Designing a minibinder against an archaeal threonyl-tRNA synthetase editing domain

How can a small protein grip a surface that mixes exposed strand edges, oily patches and charged side chains? Strand edges need backbone hydrogen bonds, oily patches need nonpolar groups of matching shape, and charges need water or a partner. This is the problem posed by a threonyl-tRNA synthetase editing domain-containing protein from Candidatus Altarchaeota.

Target sequence: MKLLFIHSDRIWYKVTKKTQVAEKITQGMEEGKMTDCLAVFLCVEWVDELKVNDSITMAKEDIVKTMRSVKANRIMLFPFAHLSRSLSKPEIASDIFKAIEKMLRDEGFEVMRVPFGWNKKFEVRSKGHPMAVLSRTICPVMDECKCVCPYCSMPLE

Starting binder: QKSLSVSFPFPLNKLADRVRIRMDDEETDFEPIGVYRLGDLIIVAYRDDDGTLVQQFIPEDATPAQ

All structures and outcomes here are computed predictions, with no measured affinities behind them. Each mutant is built on and compared with the baseline, the best design so far. Substitutions always belong to the binder, and target residues are marked as such.

1. Q: Binder V6 pairs its backbone with target T137 and touches target L156, D17 grazes target S126 and G128, and V19 pairs with target S126. What does V6A/D17E/V19I do? A: It is predicted to diminish binding sharply. No reliable bound structure emerges, so the loss cannot be traced to any one substitution.

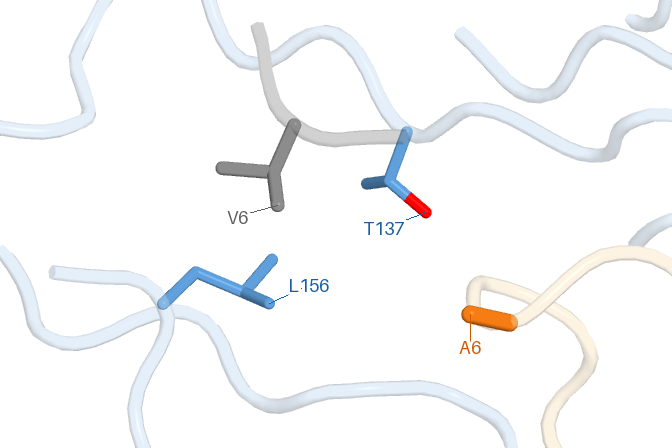
V6A overlaid on the earlier pose near target T137 and L156, with the old side chain gray, the new one orange and target residues blue. Only one of the repeated predictions is pictured each time, with dashes for its possible hydrogen bonds; only those that persist from model to model count as bonds in the text.

2. Q: Binder I21 touches target I6 and pairs with target V124, P64 rests on target L87, and A65 meets target T19 and G117. How does I21F/P64L/A65V fare? A: The modelled interface deteriorates severely, leaving the binder's placement uncertain. All three side chains grow, so crowding is possible, though its location is unknown.

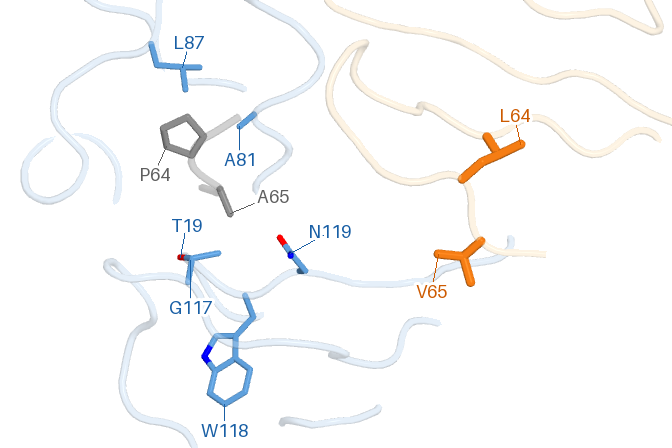
A65V and P64L overlaid on the earlier pose near target T19, L87, G117 and W118.

3. Q: Binder A16 skims target G128 and H129, while I21 lies against target I6 and A65 against target T19 and G117. What follows from A16D/I21F/A65V? A: A predicted gain makes this the baseline. F21 adds side-chain contact with target V124 and V133, V65 reaches target W118, and D16 stays peripheral. Fuller nonpolar packing probably helps, although no substitution is isolated. Mutant 2 shares I21F/A65V, which suggests that P64L hurts there or A16D helps here.

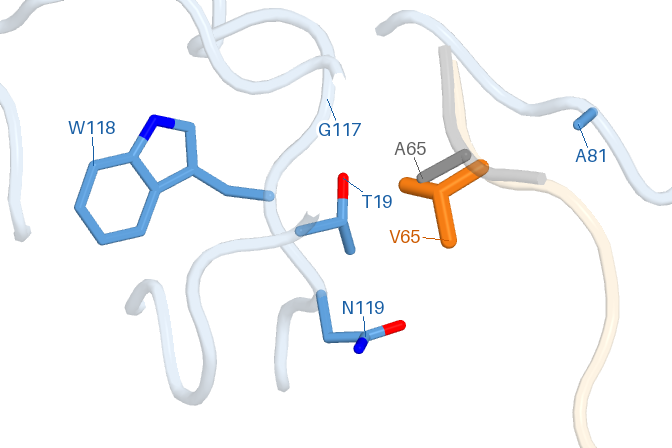
A65V beside target T19, G117 and W118.

4. Q: Binder Q1 hydrogen-bonds to target D54, K2 brushes target M58 and M142, and S3 touches target I138. What is the effect of Q1L/K2R/S3T? A: The modelled interaction gets much weaker. None of the new residues holds a lasting contact, though binder L4 gains packing against target T137. Leucine cannot replace glutamine's side-chain hydrogen bond, which may help loosen this end.

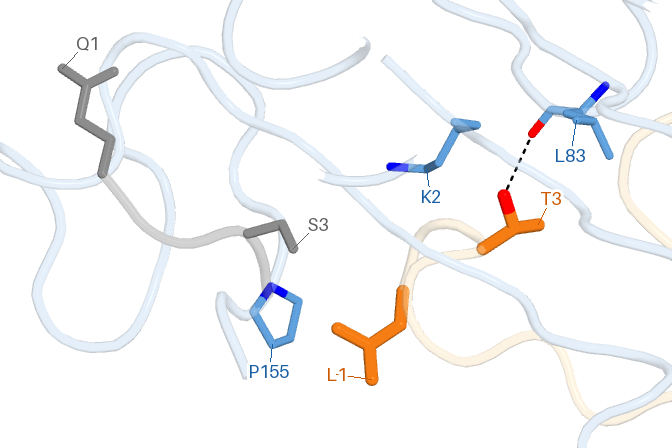
Q1L and S3T near target K2, L83 and P155, with the old binder overlaid on the new pose.

5. Q: Binder L41 contacts target F80 and H82, and P59 also meets target H82. Q66 nestles among target C43, V44, A81 and F116, hydrogen-bonding to target V44, G117 and K120. How does L41H/P59T/Q66Y compare? A: It is strongly disfavored by the calculation, with no dependable binding arrangement. Tyrosine may be too bulky for glutamine's niche, or histidine too polar for the aromatic patch.

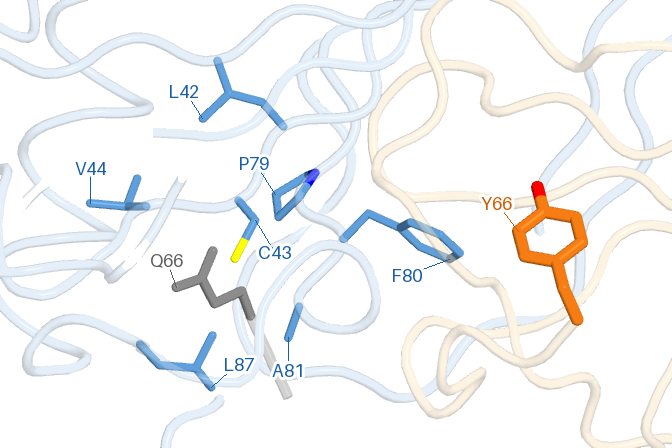
Q66Y overlaid on the earlier pose among target C43, V44, P79 and A81.

6. Q: Binder D17 lies loosely by target S126 and G128, F21 covers target I6, V124 and V133, and E60 grazes target R85. What happens with D17E/F21N/E60N? A: The predicted loss is large, and the complex cannot be placed with confidence. A small polar amide is a poor match for that oily patch, making F21N a plausible but unproven cause.

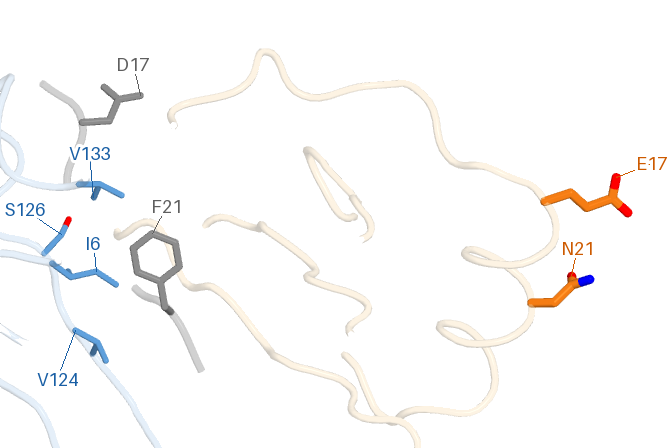
F21N and D17E overlaid on the earlier pose near target I6, V124, S126 and V133.

7. Q: Binder Q1 and S5 hydrogen-bond to target D54 and R136 respectively, and Q66 occupies its niche by target V44. Where does Q1N/S5I/Q66K lead? A: The modelled interface deteriorates greatly, and no trustworthy structure results. Isoleucine lacks serine's hydroxyl, and lysine brings charge into a largely nonpolar niche. Either could contribute.

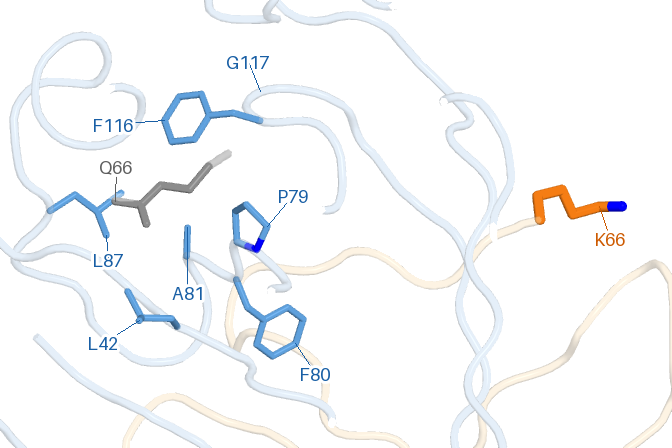
Q66K overlaid on the earlier pose among target P79, A81, F116 and G117.

8. Q: Binder N13 only brushes target V133, and P59 rests against target H82. What does N13L/P59D do? A: Predicted binding is about unchanged, and the baseline stays. L13 settles against target V133 and D59 still meets target H82, while binder V65 loses target W118. Both positions may be tolerant, or their effects may cancel.

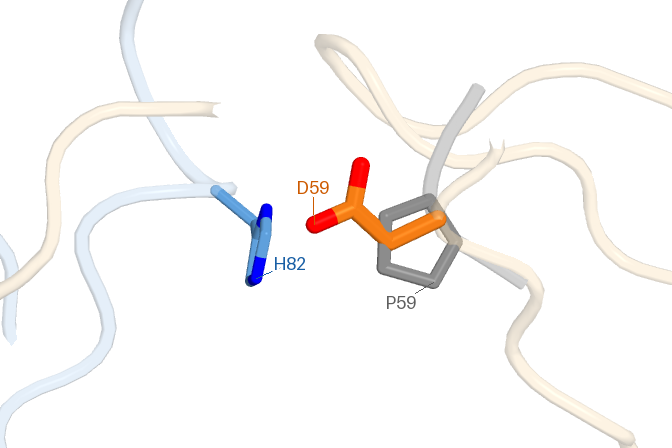
P59D beside target H82.

9. Q: Binder F57 lies against target F80 and F122, T63 skims target H82, and V65 touches target T19, G117 and W118. How does F57L/T63L/V65A perform? A: It is predicted to diminish binding greatly, with the bound position unresolved. Giving up an aromatic ring beside two target phenylalanines may be costly, but its effect cannot be separated from the others.

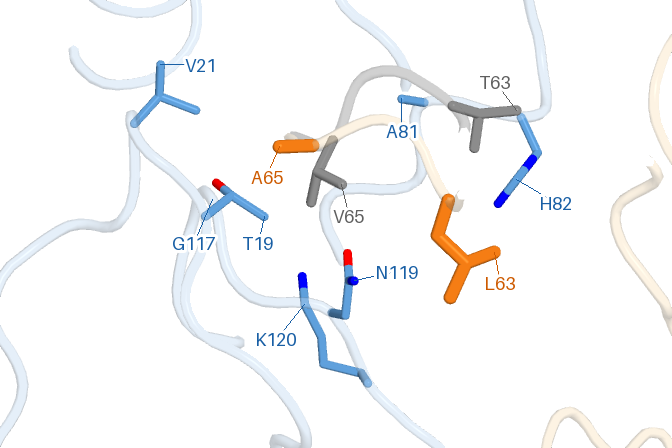
V65A and T63L near target T19, A81, H82 and G117.

10. Q: Binder V19 pairs its backbone with target S126, and P64 touches target L87. What comes of V19I/P64L? A: The calculation disfavors it heavily and finds no convincing complex. Isoleucine adds bulk to a paired strand, and leucine removes proline's backbone restraint. Each also appears in an earlier losing mutant, but neither is tested alone.

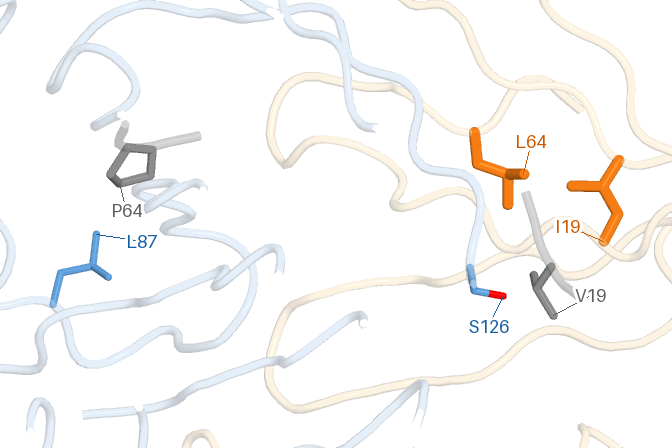
V19I and P64L overlaid on the earlier pose beside target S126 and L87.

11. Q: Binder L4 pairs with target T137 and touches target M142 and L156, P59 meets target H82, and V65 contacts target T19, G117 and W118. What about L4K/P59D/V65A? A: The modelled interaction gets far weaker. K4 loses target L156, A65 keeps only target T19, and D59 retains its contact. Binder D40 trades target H82 for a salt bridge with target R85, and R22 gains target E123. Since mutant 8 tolerates P59D, thinner nonpolar packing at positions 4 and 65 is the likelier cause.

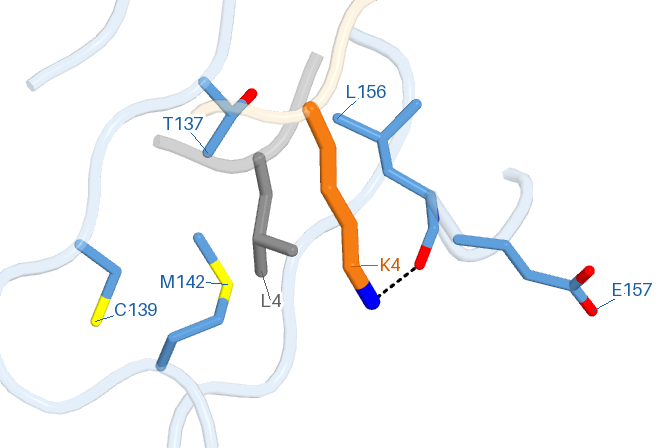
L4K near target T137, M142 and L156.

12. Q: Binder L4 pairs with target T137 and lies against target M142 and L156, while V6 hydrogen-bonds to target S135 through its backbone. What does L4T/V6A change? A: The modelled interface improves, and this becomes the baseline. T4 hydrogen-bonds to target R136 and touches target I138, A6 rests on target R136, and binder S7 now pairs with target S135. Smaller side chains seem to let the strand shift into a better alignment. V6A also appears in the losing mutant 1, so its value may depend on context.

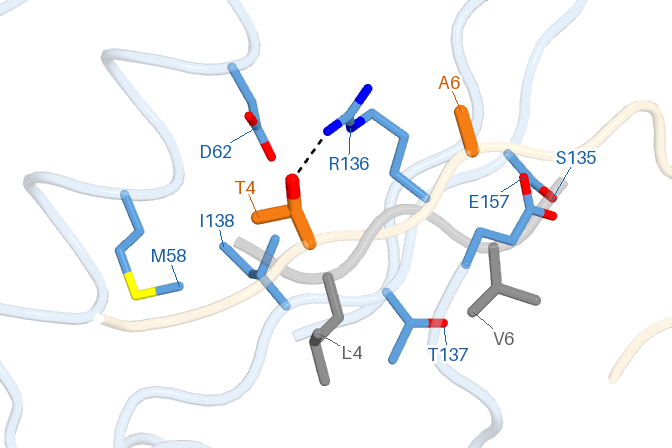
L4T and V6A beside target S135, R136, T137 and I138.

13. Q: Binder P9 contacts target V133 and S135, and R20 forms a salt bridge with target E123 near the like-charged target R125. How does P9R/R20Q fare? A: The result is a predicted loss. R9 finds no stable partner, Q20 only grazes the target, and binder S7 and F8 lose target S135 and V133 respectively. Relief from repulsion apparently fails to repay the lost salt bridge and proline packing.

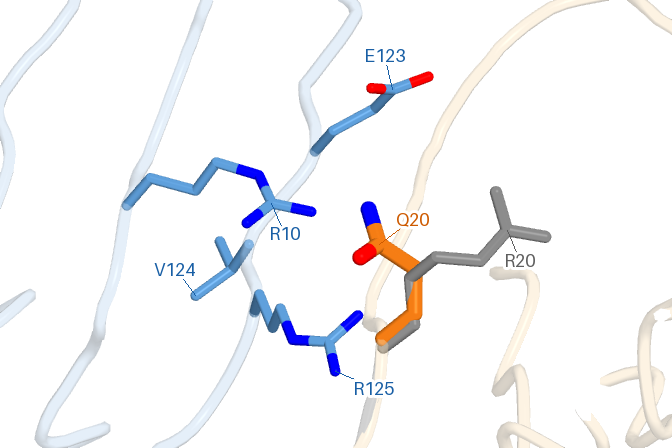
R20Q near target E123, V124 and R125.

14. Q: Binder V19 pairs with target S126, Q55 has no regular target contact, and P64 meets target L87. What results from V19I/Q55L/P64L? A: Binding is predicted to diminish. I19 and L64 keep the old contacts, and L55 makes none. Elsewhere, binder A6 replaces S7 in pairing with target S135, and F8 replaces F10 against target L4. The strand may have slipped, but the substituted residues' contacts do not explain why.

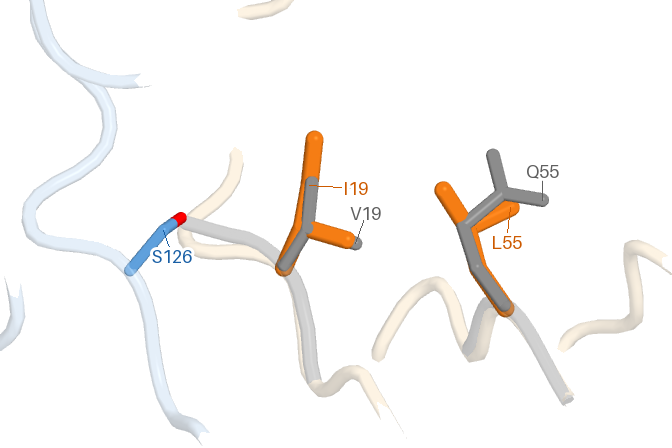
V19I and Q55L, with target S126 drawn.

15. Q: Binder S5 touches target L156, and V19 pairs with target S126. What is the verdict on S5P/V19I? A: The modelled interaction gets weaker. I19 keeps its pairing, but P5 loses contact, binder S7 releases target S135 and F10 leaves target L4. Proline lacks a backbone NH and may distort the strand, although mutant 14 shows these last losses with V19I and no new proline.

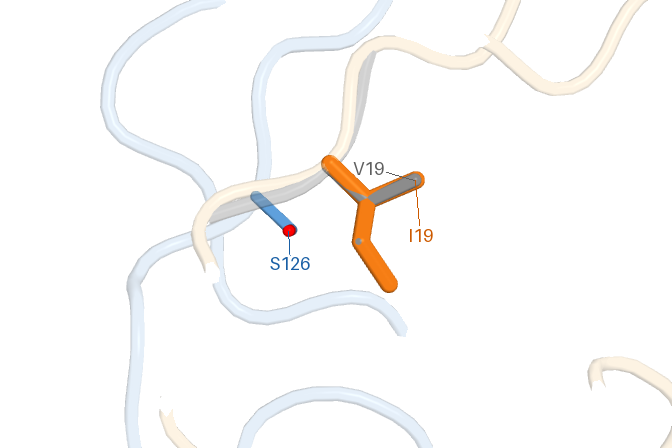
V19I beside target S126.

16. Q: Binder R18 forms a salt bridge with target D9, M23 touches target F80 and F122 while pairing with the latter, and P64 rests on target L87. What does R18E/M23F/P64A do? A: The calculation rates it about level, so the baseline stays. F23 adds target H82 and K120, while E18 touches target R125 but faces like charge at target D9. A64 makes only glancing contacts, and binder S7 and L15 lose target S135 and P130 respectively. Added aromatic packing may offset these losses.

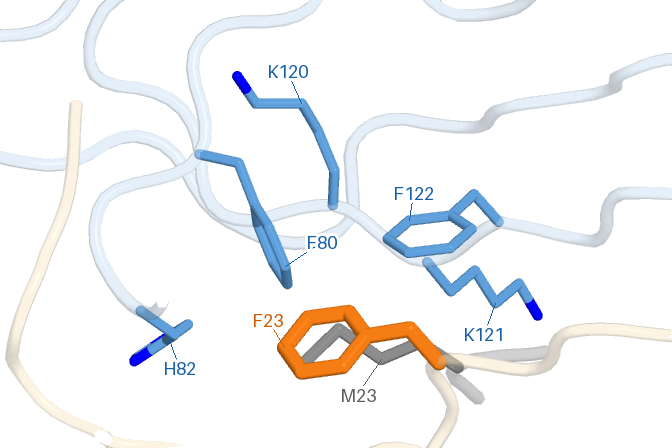
M23F among target F80, H82, K120 and F122.

17. Q: Binder R22 skims target F122 and E123, and L41 lies against target F80 and H82. How does R22L/L41A compare? A: A large predicted loss follows, with no reliable placement. Alanine probably leaves the aromatic patch poorly covered, though R22L may contribute.

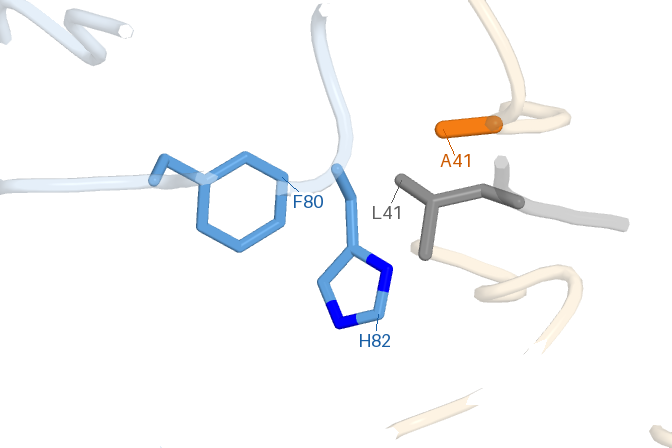
L41A beside target F80 and H82.

18. Q: Binder F21 contacts target I6, S126 and V133 and pairs with target V124, while R22 brushes target F122 and E123. What follows from F21I/R22P? A: The modelled interface deteriorates drastically, and the bound arrangement is uncertain. The starting design accommodates I21, so the likelier cause is proline disrupting the paired strand, perhaps compounded by losing the ring.

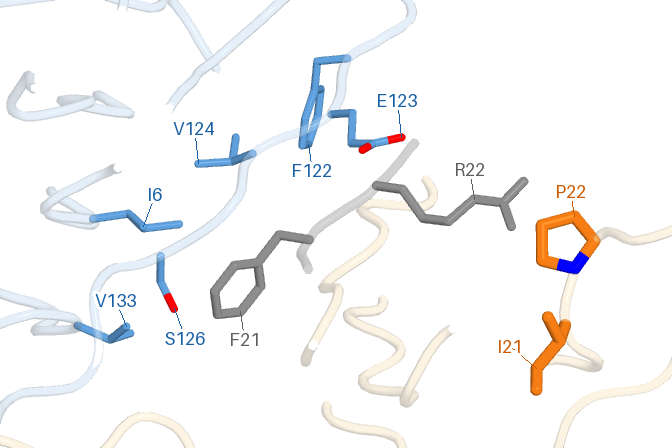
F21I and R22P overlaid on the earlier pose near target I6, F122, V124 and V133.

The best design overall is mutant 12, which carries L4T/V6A/A16D/I21F/A65V. Its interface is confidently modelled, and it is predicted to bind far better than the starting design.

Final binder: QKSTSASFPFPLNKLDDRVRFRMDDEETDFEPIGVYRLGDLIIVAYRDDDGTLVQQFIPEDATPVQ

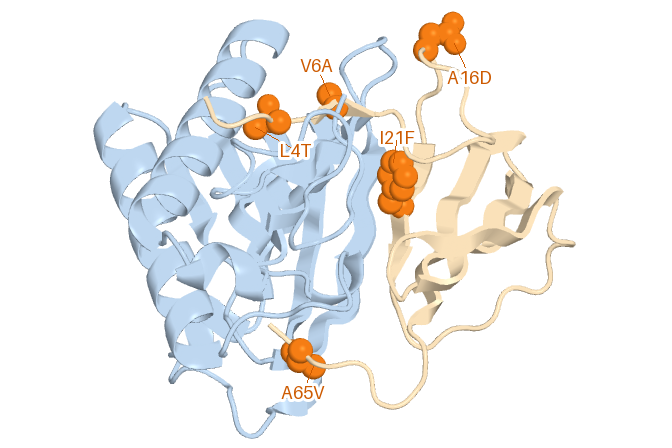
The final complex, with the target pale blue, the binder pale orange and side chains that differ from the start as orange spheres.

What does this target want from a binder? The predictions favor backbone pairing along two strand edges: binder V19, F21 and M23 with target S126, V124 and F122, and binder S7 with target S135. Small residues at binder positions 4 and 6, threonine and alanine together, suit the surface around target R136.

They also favor nonpolar cover: an aromatic ring at binder position 21 over target I6 and V133, binder M23, L41 and F57 around target F80, and binder V65 by target W118. The best design keeps binder Q66 hydrogen-bonded in its niche by target V44, with salt bridges from binder K2, R18, R20 and E60 to target D54, D9, E123 and R85 respectively.

The calculations disfavor mutants that put proline into the paired strands, small or polar residues at binder positions 21 and 41, or tyrosine or lysine at 66. Every mutant containing V19I or P64L also loses. Because substitutions always come in groups, these preferences for individual positions remain inferences.